User: The target is a GIY-YIG domain-containing protein from Paenibacillus.

Target sequence: MKNTEQRKALVEQYQDRKREMGVYRIVHVTTNRSFIGSSINLDAAWNLQRFGLNMGNHPCVRLQAAWKLDGEAAFRYETVELLKTGDDVKYDYKDHQLLPEHERRSITKQYKKDLAKLEETCIELERQAGAELFND

Starting minibinder: MPLSEEEIRRLFREFVGDDIPYREDDPEIRRAFVEFYEAMQDVRESGDPDEKREAVRRILRQFREAVRRILRRRQ

Predicted complex (target, then binder):
């Protein structure tokens, strides 16, 4: 009984550490205009994006301008597409510690390249669908 | 969790040092620091050390740029 509850708590803690990677959009709710980005950690991406926008120095000038004009409440955040990691790659904190630093950095660098490609694909699909993007 | 004025001053000095002065009478700088601190706490809770390091650098850069802009406007 006590071991089962302890195992459940450990599983939940492990699941809370699960890192989804992929493409997100920040949507201006009244116009449906979107900003498309990618992140190695989708759970953290929104807070980082909001922070940059609140600091007034987001790299997308058009999104920054709309944020300044209409404020955070005028926007929503949603996932567009997940990066598939496959069964060959189990990416969590413990796996990082078992690998030499150069190998860990190489894996992360490859994920960032894959995310950049996925982001470009999602942007093109949105444009083909007639979406208005802050990225343009 | 709300931050007291004393906690803000202490944490600002700890994270930023003497490079950027904390001005407790400037609500825009206070607001920026509270947002910075909350962003830093969110990052500390993430599990991946490399991602954590990158996020910290990004948050620090954006915060410092914002405060410099505010101070420039005060001149």
């Amino acid at each position: 009984m006590k071991n089962t509850e302890q195992r459940k708590a450990l599983v939940e803690q492990y699941q809370d550490r699960k890192r989804e990677m992929g493409v997100y959009r920040i949507v201006h709710v009244t116009t449906n205009r979107s900003f498309i980005g990618s992140s190695i950690n989708l759970d953290a991406a929104w807070n980082l994006q909001r922070f940059g926008l609140n600091m007034g120095n987001h790299p997308c000038v058009r999104l920054q301008a709309a944020w300044k004009l209409d404020g955070e409440a005028a926007f929503r955040y949603e996932t567009v597409e997940l990066l598939k990691t496959g069964d060959d790659v189990k990416y969590d904190y413990k796996d990082h510690q078992l690998l030499p630093e150069h190998e860990r950095r190489s894996i992360t660098k490859q994920y960032k390249k894959d995310l950049a490609k996925l982001e470009e694909t999602c942007i093109e699909l949105e444009r083909q669908a007639g979406a208005e993007l802050f990225n343009d | 969790m709300p931050l007291s004025e004393e906690e803000i001053r202490r944490l600002f000095r700890e994270f930023v040092g003497d490079d950027i002065p904390y001005r407790e009478d400037d609500p825009e700088i206070r607001r920026a620091f509270v947002e910075f601190y909350e962003a830093m706490q969110d990052v500390r809770e993430s599990g991946d050390p490399d991602e954590k390091r990158e996020a910290v650098r990004r948050i620090l850069r954006q915060f410092r740029e914002a405060v410099r802009r505010i101070l420039r406007r005060r001149q």

Reply: Nothing here has been made or tested; all structures and binding effects are predictions.

User: Is D48->Q with P49->V predicted to give the target a stronger partner than the starting sequence?

Reply: No, a far weaker one. Binder D48, in a loop, hydrogen-bonds to target H96, and P49, opening helix 3, rests on target Y93. A third change in this candidate, E65->T, replaces a residue that only grazes target N57. The candidate has no reliable pose, so the cause is unclear.

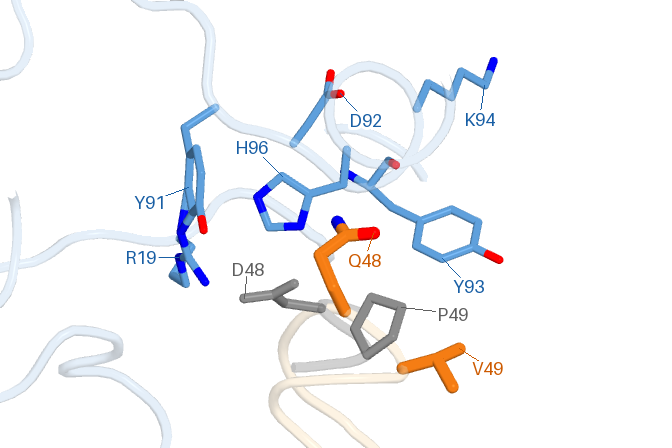
D48->Q and P49->V, overlaid on the earlier pose near target R19, Y93 and H96, with old side chains gray, new ones orange and target residues blue. Only one of the repeated predictions is pictured each time, with dashes for its possible hydrogen bonds; the text counts only contacts that most of the models share.

User: Is predicted binding better, worse or the same with F36->L and E45->R?

Reply: Better. In helix 2, the smaller L36 keeps phenylalanine's hydrophobic contact with target F51, while R45 brushes target Y14 where glutamate had no lasting contact. Some packing on target I40, L48 and G56 disappears, so the contacts don't readily explain the gain. Both changes enter the parent sequence.

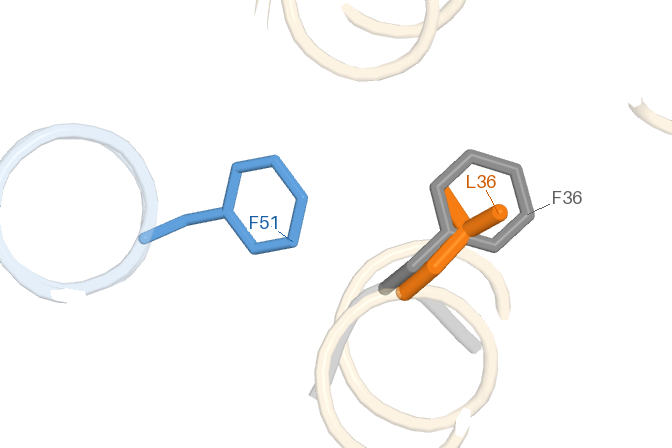
F36->L beside target F51.

User: I need to at least match the parent sequence. Is A39->M with Q62->L expected to clear that bar?

Reply: No, it falls far short. Binder A39 lies against target F51. Q62, in helix 3, touches target M55 and N57, with a backbone hydrogen bond to N57. With both replaced, no dependable pose emerges.

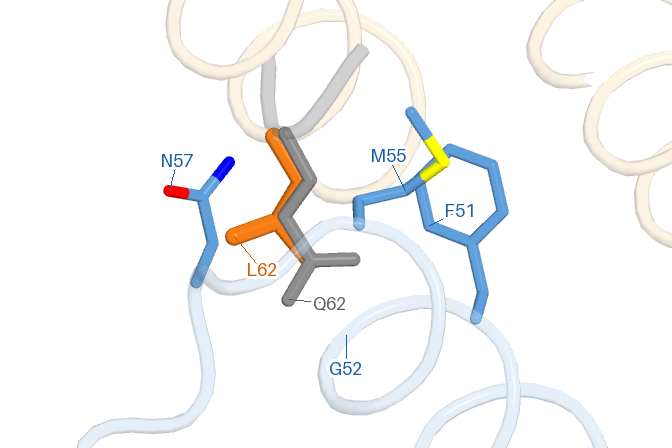
Q62->L among target F51, G52, M55 and N57.

User: Do R45->V and E54->M make a stronger predicted partner?

Reply: No, a much weaker one, with uncertain placement. Binder R45 only skims target Y14, but E54 forms a salt bridge with target K112. Neutral methionine cannot supply that charge, which may be the greater loss.

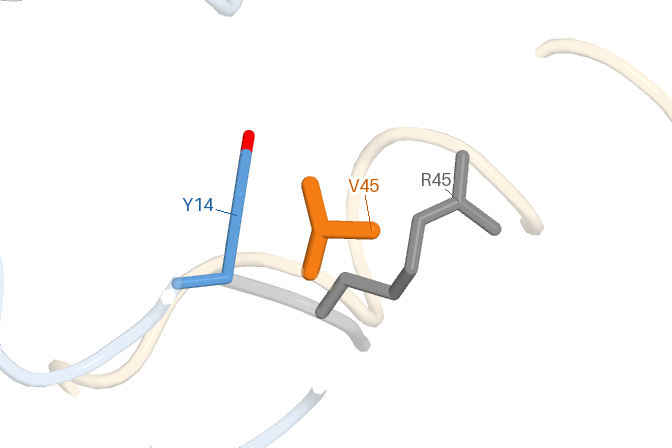
R45->V near target Y14, overlaid on the earlier pose.

User: How does predicted binding compare with A32->G and R58->E?

Reply: Far worse, with no trustworthy pose. Binder A32 sits against target M55, and R58 lightly touches target L48 and Q49. Glycine removes the contacting methyl and may loosen helix 2, though the charge reversal at 58 could also contribute.

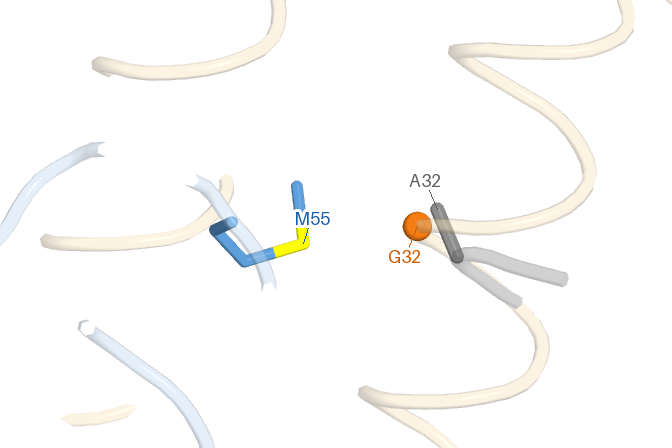
A32->G beside target M55.

User: Are L36->F, A39->M and Q62->L together expected to hold the parent sequence's level?

Reply: No, they fall well below it. F36 still meets target F51, and M39 reaches target N47 as well as F51. L62 keeps the backbone bond to target N57 but trades target M55 for F51. Binder E35 loses its packing on target F51, and D42 its hydrogen bond to target N47. Larger hydrophobic groups may be crowding this patch.

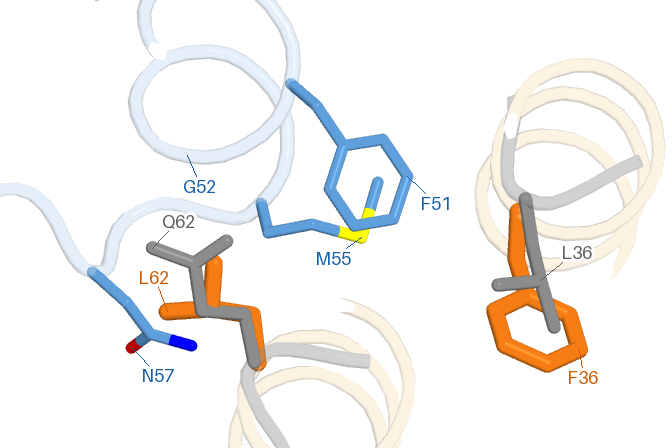
Q62->L and L36->F around target F51, M55 and N57.

User: Would A39->M, G47->P and R58->T give a stronger partner in the predictions?

Reply: Yes, a stronger one. Where alanine met only target F51, the flexible M39 spans target N47, L48 and F51. P47 settles on target Y93, which glycine hardly reached, and may stiffen the loop. T58 gives up arginine's faint contacts, while binder R69 gains a hydrogen bond to target N57. All three changes join the parent sequence, sharing the credit. Methionine's presence here suggests that Q62->L was the liability in its earlier pairings.

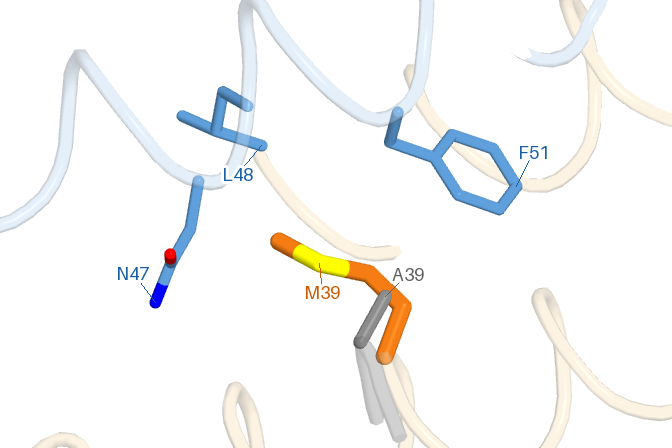
A39->M with target N47, L48 and F51.

User: Is the candidate with R23->D, K52->R and F63->A predicted to be better, worse or the same?

Reply: Much worse, and its position is unresolved. Binder R23 and K52 have no persistent target contacts, whereas F63 leans on target M55. Losing that ring plausibly strips hydrophobic support from the interface or the binder's own core.

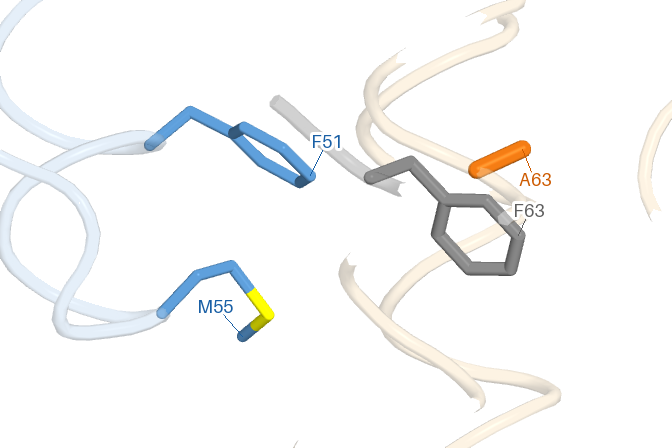
F63->A near target F51 and M55.

User: Does P47->F with R69->L at least match the parent sequence's predicted binding?

Reply: No, it falls short. F47 lies on target A44 and L48 instead of Y93. Leucine cannot replace R69's hydrogen bonds to target N57 and the M55 backbone, and loses steady contact. New packing elsewhere, including binder D50 on target R104, apparently doesn't compensate.

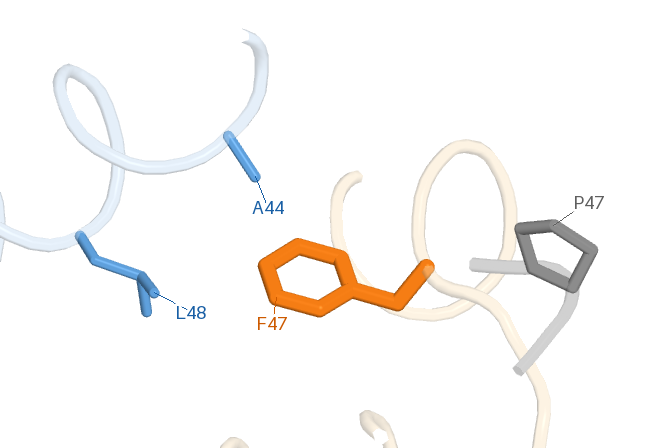
P47->F near target A44 and L48, with the old binder overlaid on the new pose.

User: Are E35->S, P47->I and R69->Q expected to make a stronger partner?

Reply: No, a weaker one. The short S35 touches target F51 but loses glutamate's hydrogen bond to target N54 and its packing on N54 and M55. I47 moves from target Y93 to L48. Q69, though polar, keeps neither of arginine's hydrogen bonds, perhaps lacking the reach. Binder E51 also switches its salt bridge from target R19 to K112.

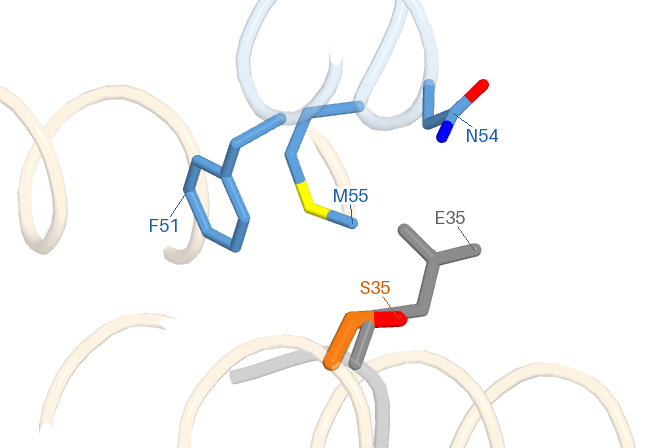
E35->S near target F51, N54 and M55.

User: Which way does predicted binding go with I59->T, Q62->L and R69->E?

Reply: Far down, leaving no credible pose. Binder I59 and Q62 both press on target F51, and R69 donates hydrogen bonds to target M55 and N57. Threonine offers less hydrophobic surface and glutamate is a poor donor, so several losses may combine.

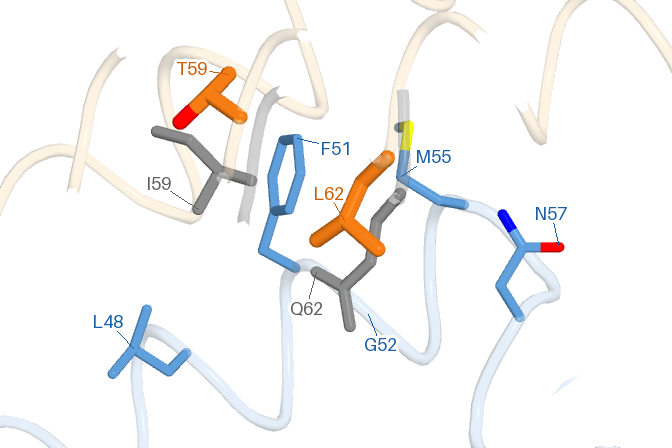
Q62->L and I59->T, overlaid on the earlier pose near target L48, F51, M55 and N57.

User: Is E35->Q with P47->F predicted to be at least as good as the parent sequence?

Reply: No, it is weaker. Q35 lies against target F51, N54 and M55 but lacks glutamate's hydrogen bond to N54. F47 leaves target Y93 for A44, and binder A32 slips off target M55. The added packing seems a poor exchange for those contacts.

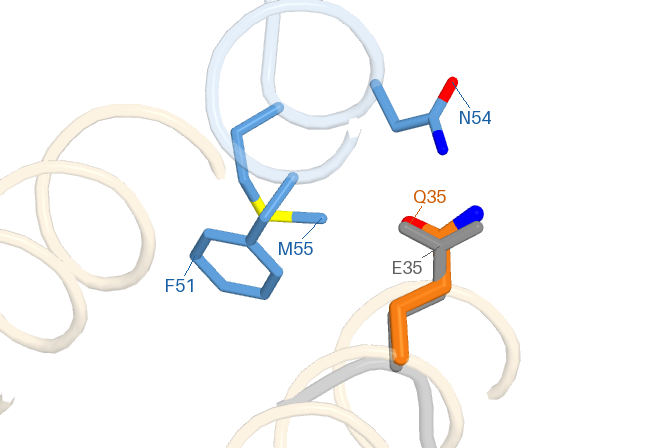
E35->Q near target F51, N54 and M55.

User: Do A32->V, E35->L and Q62->L give a stronger computed partner?

Reply: No, a far weaker one that finds no convincing pose. All three binder positions border target M55. Leucine cannot reproduce E35's hydrogen bond to target N54, and branched valine may fit poorly where alanine sits.

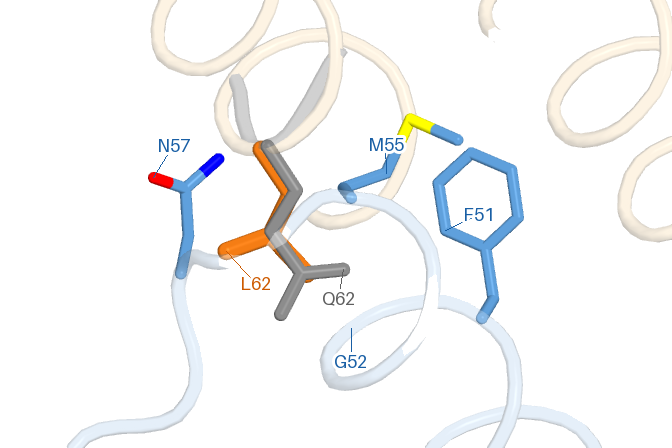
Q62->L, overlaid on the earlier pose near target F51, M55 and N57.

User: Better, worse or the same in the predictions for L36->I, Q62->H and R69->S?

Reply: Far worse, with no reliable placement. Binder L36 and Q62 flank target F51, and the replacements alter the shapes it meets. Serine is probably too short for R69's bonds to target M55 and N57. The effects can't be separated.

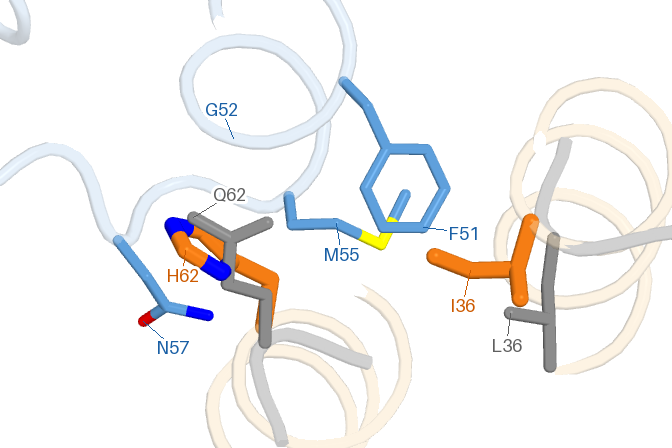
Q62->H and L36->I, overlaid on the earlier pose near target F51, M55 and N57.

User: Are A32->L, M39->L and E65->G expected to keep up with the parent sequence?

Reply: No, they fall behind. L32 still contacts target M55, and G65, like glutamate, only grazes target N57. L39 retains target F51 but loses N47 and L48, and binder D42's hydrogen bond to target N47 disappears. Methionine's longer reach may matter, though glycine could also weaken helix 3.

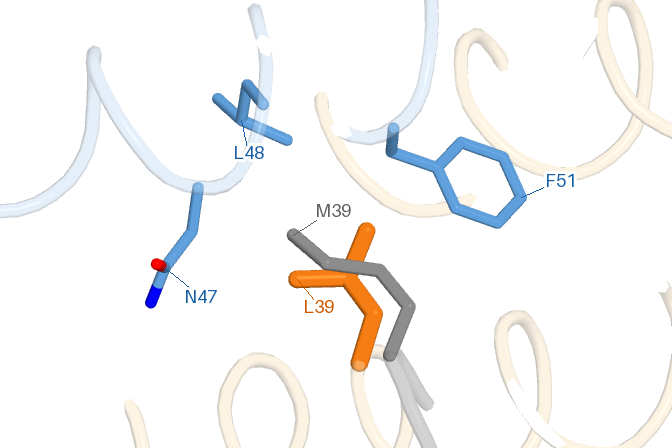
M39->L with target N47, L48 and F51.

User: Is A32->V with Q62->L a stronger predicted partner?

Reply: No, a much weaker one, without a dependable pose. Both positions meet target M55 in the parent sequence, and retaining binder E35 doesn't rescue the pair. Q62's polar amide may suit the edge beside target N57, although no candidate changes it alone.

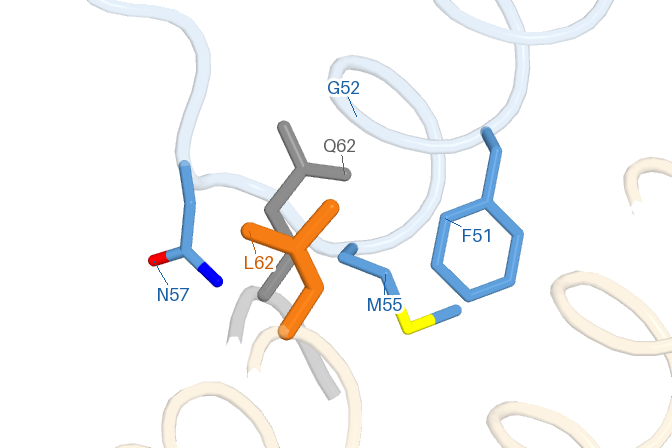
Q62->L, overlaid on the earlier pose near target F51, M55 and N57.

User: How do P47->A and A55->G compare with the parent sequence in predicted binding?

Reply: They are worse. A47 still touches target Y93, while G55 loses alanine's slight contact with target L48. Contacts explain little here; both changes may make the binder's backbone more flexible.

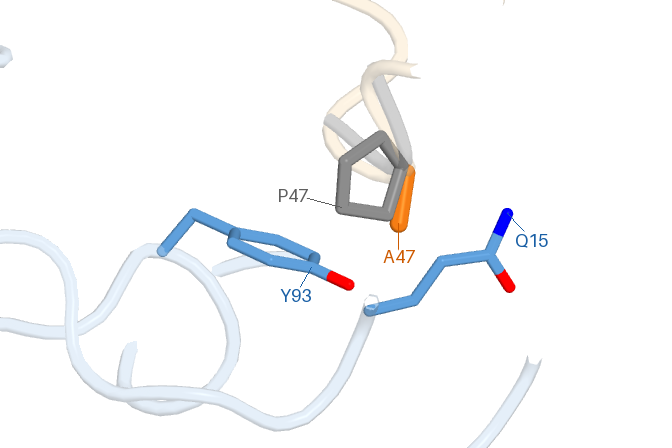
P47->A near target Q15 and Y93.

User: Which design is best overall, and what does this target want?

Reply: The best carries F36->L, A39->M, E45->R, G47->P and R58->T. It has a confidently modelled interface and is predicted to bind far better than the start.

Final sequence: MPLSEEEIRRLFREFVGDDIPYREDDPEIRRAFVELYEMMQDVRRSPDPDEKREAVRTILRQFREAVRRILRRRQ

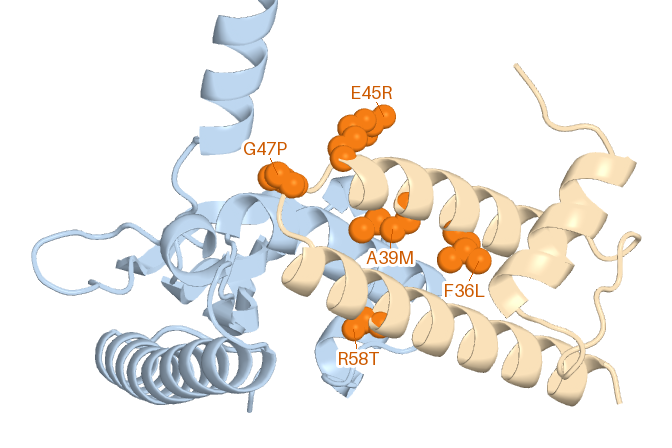
The final complex, with the target pale blue, the binder pale orange and side chains that differ from the start as orange spheres.

The predictions favor a hydrophobic center: binder L36, M39 and I59 around target F51, with methionine also reaching target N47 and L48, and binder A32, F63 and A66 against target M55. In the loop, they favor proline at 47, against target Y93.

Around that center, they favor hydrogen bonds from binder E35 to target N54, D42 to target N47, and the long R69 to target N57 and the M55 backbone, with glutamine kept at 62. Acidic residues suit the target's basic ones: binder D48 and E51 pair with target R19, D50 with target R104, and E54 with target K112.

They disfavor candidates that replace Q62, E35, R69 or P47, trim F63, neutralize E54 or put glycine in the helices. Every candidate combines changes, so these preferences for single positions remain inferences.